Substitutions in a nanobody designed against ClpS

Target, the bacterial Clp protease adapter protein ClpS: MSDPLIPPDGPPDGTTDVKERTETKVKPPSMYRVVLVNDDFTPREFVVYLLVSIFQKNREEAGRIMLTAHQGGKSVVGVYTYDVATSRVDKARKQAVEAGFPLALYTEEV

Starting nanobody: QVQLVESGGGLVQAGGSLRLSCAASGRTSSLKNAGWFRQAPGKEREFVAVVHFQLPLTDYAHSVKGRFTISRDNAKNTVYLQMNSLKPEDTAVYYCAVIAISRGGRLYAYWGQGTQVTVSS

The site on the target comprises loop residues Asp40, Phe41 and Pro43, helical stretches Arg44 to Phe46 and Val97 to Ala99, and a loop from Gly100 to Pro102. All structures and outcomes here are model predictions, not measurements, and real binding may differ. Numbering is sequential along each chain, not an antibody scheme. Each round alters the baseline, the best binder so far.

Q: Round 1 makes Leu57→Gly, Ala97→Ile and Val98→Thr. Binder Leu57 rests on target Phe101, while binder Ala97 meets target Phe41 and Val98 grazes it. Is the prediction a gain, a loss or a wash?

A: A large loss, with no reliable pose. Glycine may remove useful packing and isoleucine may crowd Phe41, but the effects cannot be separated.

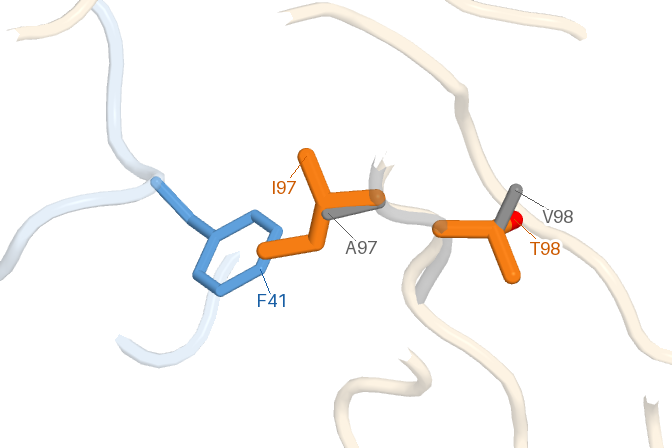
Ala97→Ile and Val98→Thr near target Phe41, overlaid on the earlier pose, with old side chains gray, new ones orange and target residues blue. These views use one predicted model apiece and draw its polar contacts as dashes; the text follows the consensus of the predictions, so the two can differ.

Q: Binder Lys32 hydrogen-bonds to the backbone of target Glu98 and lies against Gly100. Is round 2, Lys32→Asp, bad news for predicted binding?

A: Yes, it suffers greatly, and the model cannot place the binder confidently. Aspartate is short and negative, probably a poor partner for the carbonyls at this helix end.

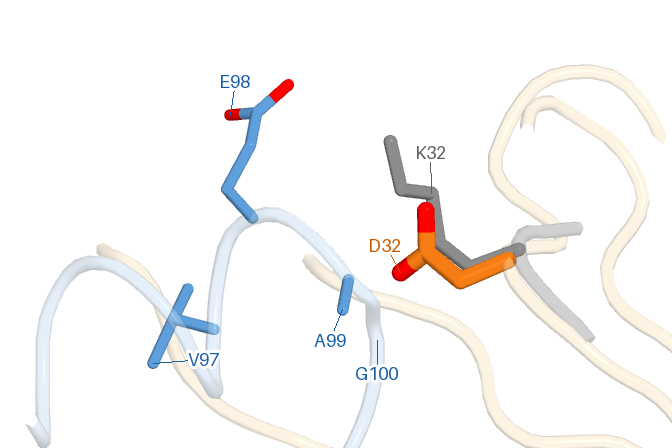
Lys32→Asp overlaid on the earlier pose, near target Val97 to Gly100.

Q: Round 3 tries His52→Glu in CDR2, where histidine hydrogen-bonds to the backbone of target Ala99 and contacts Ala99 and Phe101. Is the variant predicted to be stronger than the baseline?

A: No, weaker, and its pose is uncertain. Glutamate probably replaces neither the ring's packing nor its hydrogen-bond donor.

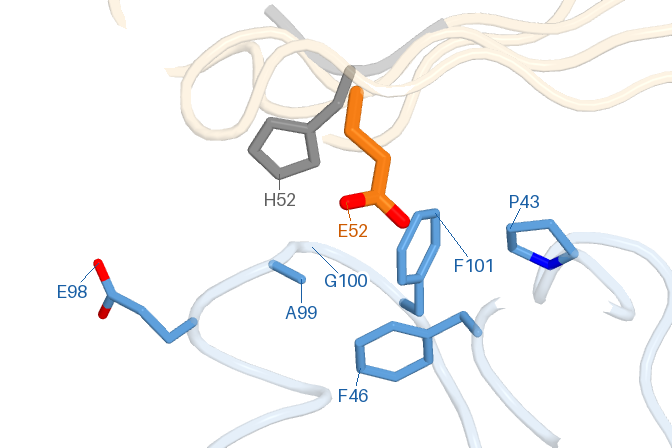
His52→Glu overlaid on the earlier pose, near target Ala99 and Phe101.

Q: Binder Ile99 in CDR3 sits against target Phe41 and Gly100. Can round 4, Ile99→Thr, be expected to benefit engagement?

A: No, it is about neutral. Threonine keeps the Phe41 contact and hydrogen-bonds to the target's Gly100 backbone. Binder Asp59 gains a salt bridge to target Arg44, and binder Ile101 settles against target Val97. These may offset the smaller nonpolar surface. The baseline stays.

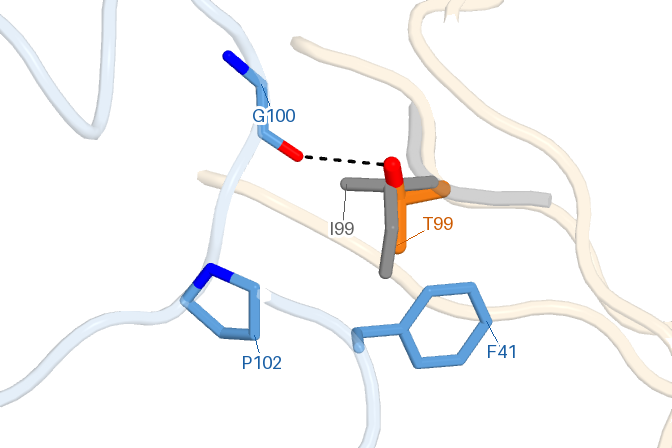
Ile99→Thr beside target Phe41, Gly100 and Pro102.

Q: Round 5 combines Leu31→Ile, Ile101→Leu and Ala109→Gln. Binder Leu31 has no steady contact, Ile101 brushes target Val97, and Ala109 brushes target Phe41. Would the modelled binding differ?

A: Yes, it is much stronger, and all three substitutions enter the baseline. The new residues remain peripheral, with Leu101 also grazing target Glu98. Elsewhere, binder Phe47 meets target Asp40, and target Arg44 gains a salt bridge from binder Asp59 and a backbone hydrogen bond with Tyr60. Binder Val50 leaves target Pro43, and His52 stops packing against target Ala99. The binder may have reseated slightly, but no single substitution can take credit.

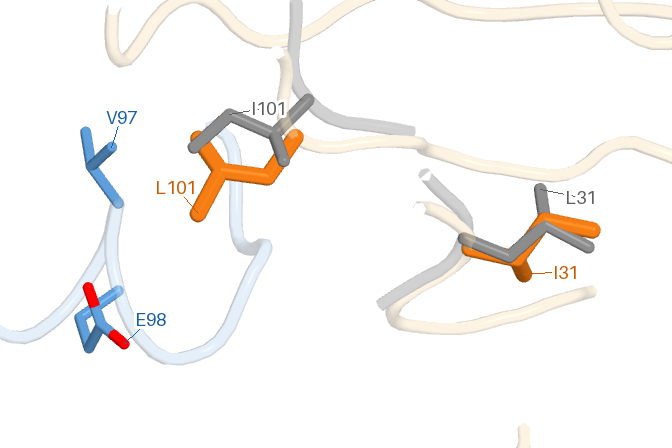
Ile101→Leu and Leu31→Ile, with target Val97 and Glu98.

Q: Binder Asn33 in CDR1 hydrogen-bonds to the backbone of target Gly100 and touches Phe101. What does round 6, Asn33→Val, do to predicted affinity?

A: It raises it, and Val33 joins the baseline. Valine rests on target Gly100 and Phe101, while binder Gln109 and Trp111 close on target Phe41. A compact nonpolar group seems worth more here than the hydrogen bond.

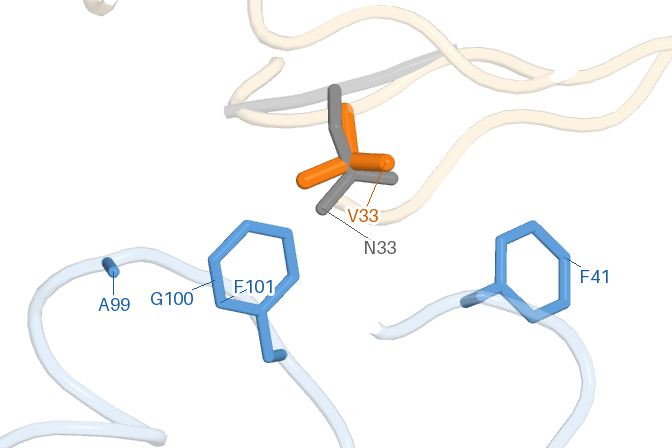
Asn33→Val beside target Gly100 and Phe101.

Q: Binder Ile99 now contacts target Phe41 and Pro102. For round 7, Ile99→Leu, is a gain, a loss or a wash expected?

A: A loss. Leucine keeps those partners, but binder Leu107 comes off target Val97. Isoleucine and the previously tolerated threonine both branch at the beta carbon, a shape that may help position CDR3.

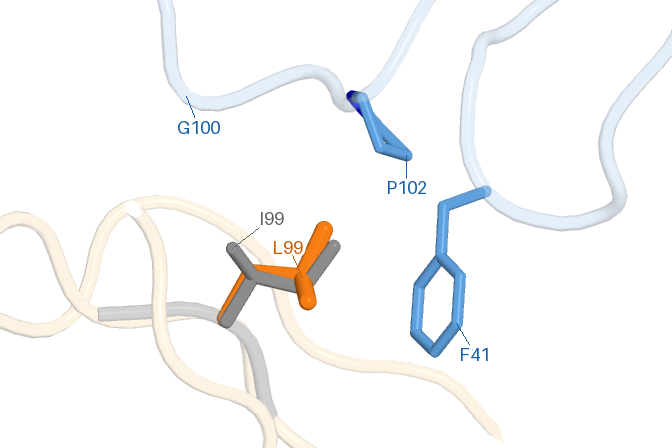
Ile99→Leu beside target Phe41 and Pro102.

Q: Round 8 pairs His52→Asn with Ile99→Leu. Binder His52 bonds to target Ala99's backbone and touches Phe101, while binder Ile99 meets target Phe41 and Pro102. Is this bad news for predicted binding?

A: Yes, very bad, and no dependable pose emerges. The drop exceeds that of Ile99→Leu alone, implicating asparagine, which can donate a hydrogen bond but has no ring to set against target Phe101.

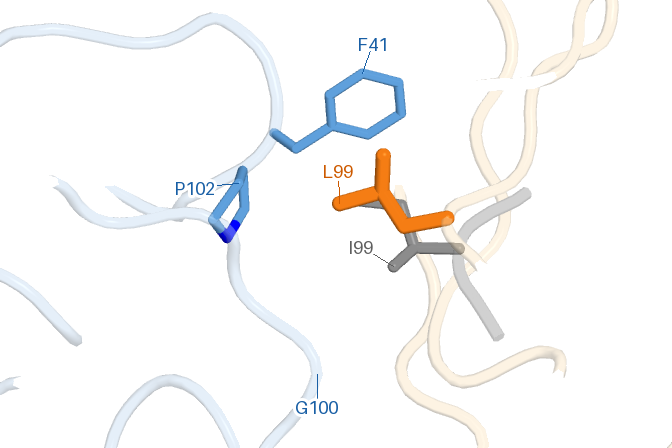
Ile99→Leu in this variant, with target Phe41, Gly100 and Pro102.

Q: Round 9 makes Val33→Leu and Gly105→Ala. Binder Val33 covers target Gly100 and Phe101, and Gly105 skims target Val97. Is the variant a stronger binder in the model?

A: No, far weaker. Leu33 keeps target Phe101 but trades Gly100 for Phe41, while Ala105 still only skims target Val97. Leucine may be too long, or CDR3 may need glycine's flexibility.

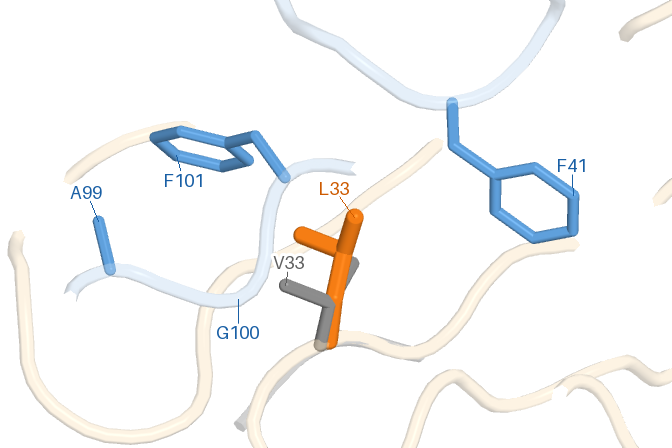
Val33→Leu near target Phe41, Gly100 and Phe101.

Q: Round 10 brings Lys32→Arg, Ala97→Trp and Gly105→Trp. Binder Lys32 bonds to target Glu98's backbone and lies along Ala99 and Gly100. Binder Ala97 meets target Phe41, and Gly105 grazes target Val97. Is a benefit predicted?

A: No, severe harm, without a trustworthy pose. Every replacement adds bulk, so crowding is plausible, though its source is unresolved.

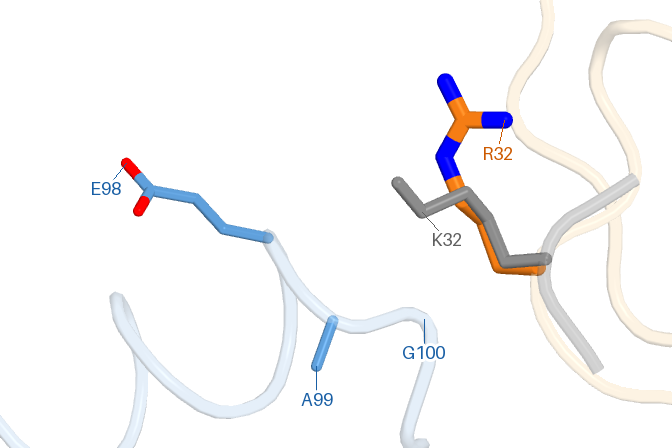
Lys32→Arg overlaid on the earlier pose, near target Glu98 to Gly100.

Q: Binder Leu101 brushes target Val97 and Glu98, while Leu107 spans target Val97, Gly100, Phe101 and Pro102. Would round 11, Leu101→Phe with Leu107→Ser, change the computed binding?

A: Yes, it is far weaker. The binder's new Phe101 reaches target Gly100 and Phe101, and His52 regains packing on target Ala99, but Ser107 only grazes target Pro102. Binder Lys32 loses its Glu98 hydrogen bond and Ala99 contact, and Val33 leaves target Gly100. The new ring may displace CDR1 while serine leaves a nonpolar patch poorly covered.

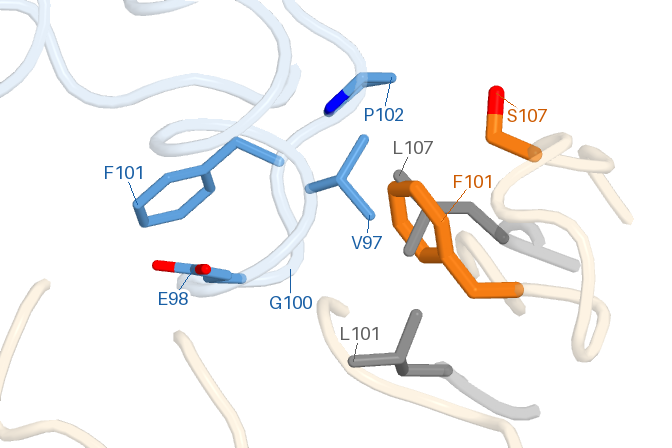
Leu107→Ser and Leu101→Phe, with target Val97, Glu98 and Gly100 to Pro102.

Q: Binder Val50 now rests against target Phe41. What does round 12, Val50→Met, do to expected affinity?

A: It cuts it sharply, leaving the pose in doubt. Methionine is also nonpolar, so its length or unbranched shape is the likely problem.

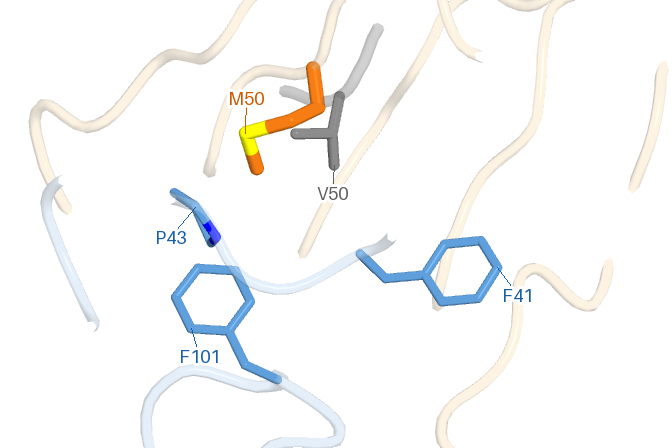
Val50→Met near target Phe41, Pro43 and Phe101.

Q: Round 13 makes Val50→Thr and Gly105→Thr, at binder residues that respectively contact target Phe41 and graze target Val97. Is the forecast a gain, a loss or a wash?

A: A large loss, with no convincing placement. Thr50 preserves valine's shape but brings a hydroxyl to a nonpolar contact. Losing Gly105 could equally be responsible.

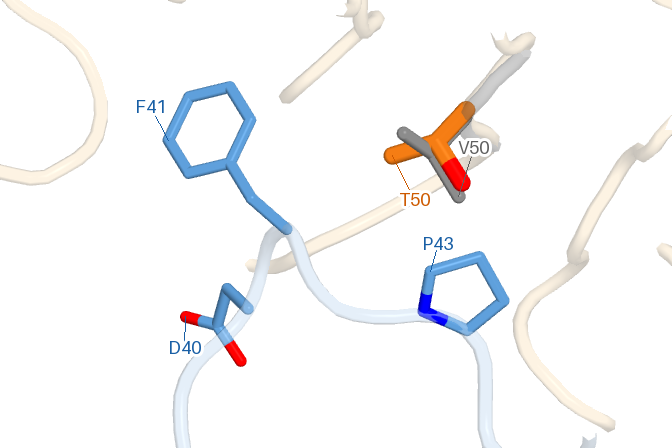
Val50→Thr overlaid on the earlier pose, near target Asp40, Phe41 and Pro43.

Q: Binder Leu57 lies against target Glu45 and Phe101. Is round 14, Leu57→Phe, bad news for modelled binding?

A: Yes, binding suffers. The ring keeps those partners and adds target Pro43 and Phe46, so the contacts do not explain the decline. Touching more need not mean fitting better.

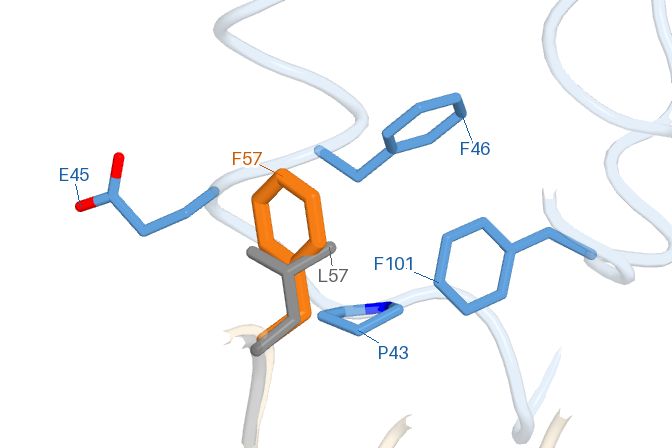
Leu57→Phe among target Pro43, Glu45, Phe46 and Phe101.

Q: Round 15 combines Lys32→Arg and Leu107→Met. Binder Lys32 holds target Glu98's backbone, Ala99 and Gly100, while Leu107 covers target Val97 and Gly100 to Pro102. Is the variant predicted to be stronger?

A: No, much weaker. Met107 retains leucine's partners, but Arg32 keeps only target Gly100, which binder Val33 loses. This suggests positive charge alone is insufficient at position 32, although methionine may share the blame.

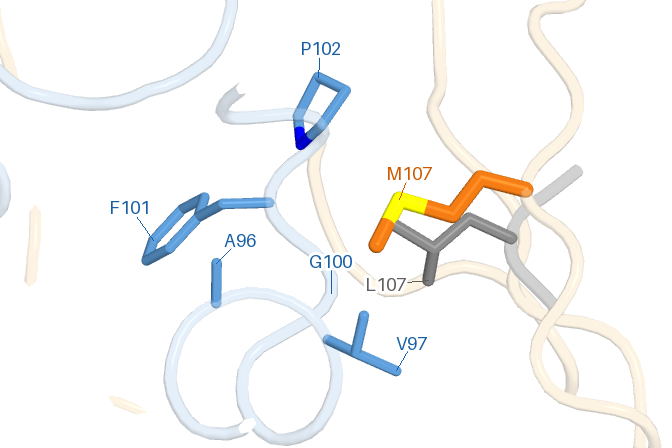
Leu107→Met beside target Val97 and Gly100 to Pro102.

Q: Neither binder Phe53 nor Tyr108 steadily contacts the target. Can round 16, Phe53→Leu with Tyr108→His, be expected to help engagement?

A: Yes, it is beneficial, and both enter the baseline. Neither new residue makes steady contact either, so any explanation, such as altered loop shape, is a guess.

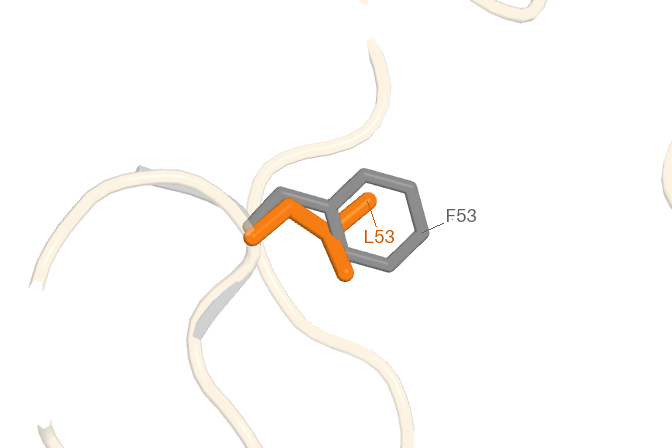
Phe53→Leu, with no target residue near enough to draw.

Q: Round 17 makes His52→Tyr, Leu57→Ile and Asp59→Ser. Binder His52 engages target Ala99's backbone and Phe101, and Leu57 touches target Glu45 and Phe101. Binder Asp59 contacts target Pro43 and grips Arg44 by both backbone and charge. Would predicted binding differ?

A: Yes, it is far weaker, and the pose is unreliable. Serine cannot form the salt bridge and tyrosine may be too large, but neither effect is isolated.

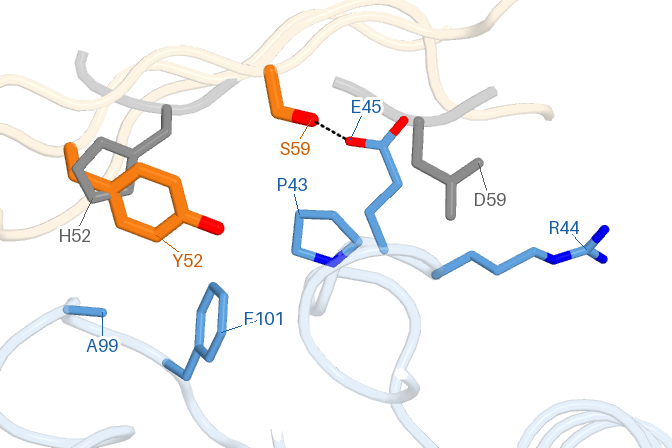
His52→Tyr and Asp59→Ser near target Pro43, Arg44, Ala99 and Phe101.

Q: Round 18 tries His52→Phe, Ala97→Ile and Gln109→Trp. Binder His52 bonds to target Ala99's backbone and touches Phe101, while binder Ala97 and Gln109 contact target Phe41. What happens to computed affinity?

A: It falls steeply, with no settled pose. Phenylalanine cannot make histidine's hydrogen bond, and the other substitutions may crowd target Phe41. Any of them could contribute.

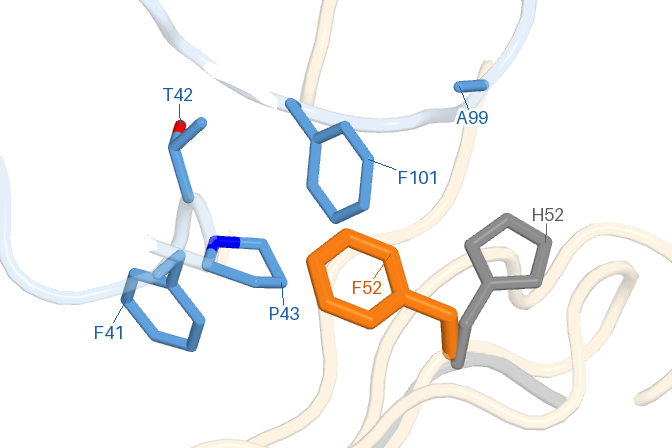
His52→Phe overlaid on the earlier pose, near target Ala99 and Phe101.

The best design is the round 16 baseline, carrying Leu31→Ile, Asn33→Val, Phe53→Leu, Ile101→Leu, Tyr108→His and Ala109→Gln. It is predicted to bind far better than the start, with a confidently modelled interface.

Final nanobody: QVQLVESGGGLVQAGGSLRLSCAASGRTSSIKVAGWFRQAPGKEREFVAVVHLQLPLTDYAHSVKGRFTISRDNAKNTVYLQMNSLKPEDTAVYYCAVIALSRGGRLHQYWGQGTQVTVSS

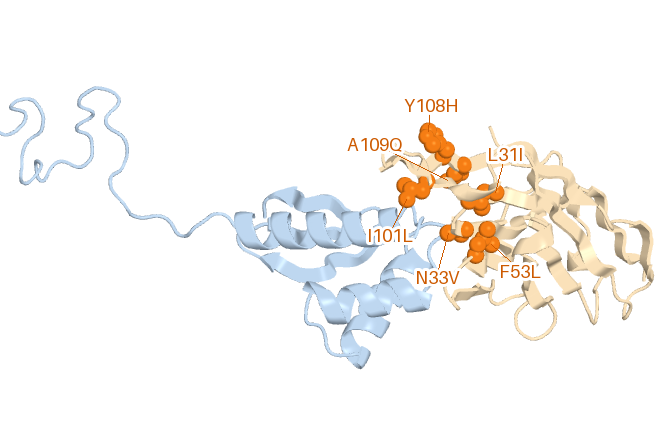
The final complex, with target pale blue, binder pale orange and side chains that differ from the start as orange spheres.

The predictions favor close, mostly nonpolar packing around the target's phenylalanines. Target Phe41 is surrounded by binder Phe37, Val50, Ala97, Ile99, Gln109 and Trp111, with compact residues preferred at 50 and 97 and beta branching at 99. Target Phe101 and its loop suit a small nonpolar residue at binder position 33 and leucines at 57 and 107.

They also favor specific polar partners: binder Lys32 and His52 for the backbone of target Glu98 and Ala99, and binder Asp59, supported by Tyr60's backbone, for target Arg44. Peripheral positions are worth varying, since they can help indirectly.

What the predictions discourage is acid at binder position 32 or 52, longer or bulkier residues at 50 or 57, and leucine at 99. Enlarging Ala97, replacing Gly105 and shrinking Leu107 also look risky, although these were tested only alongside other substitutions.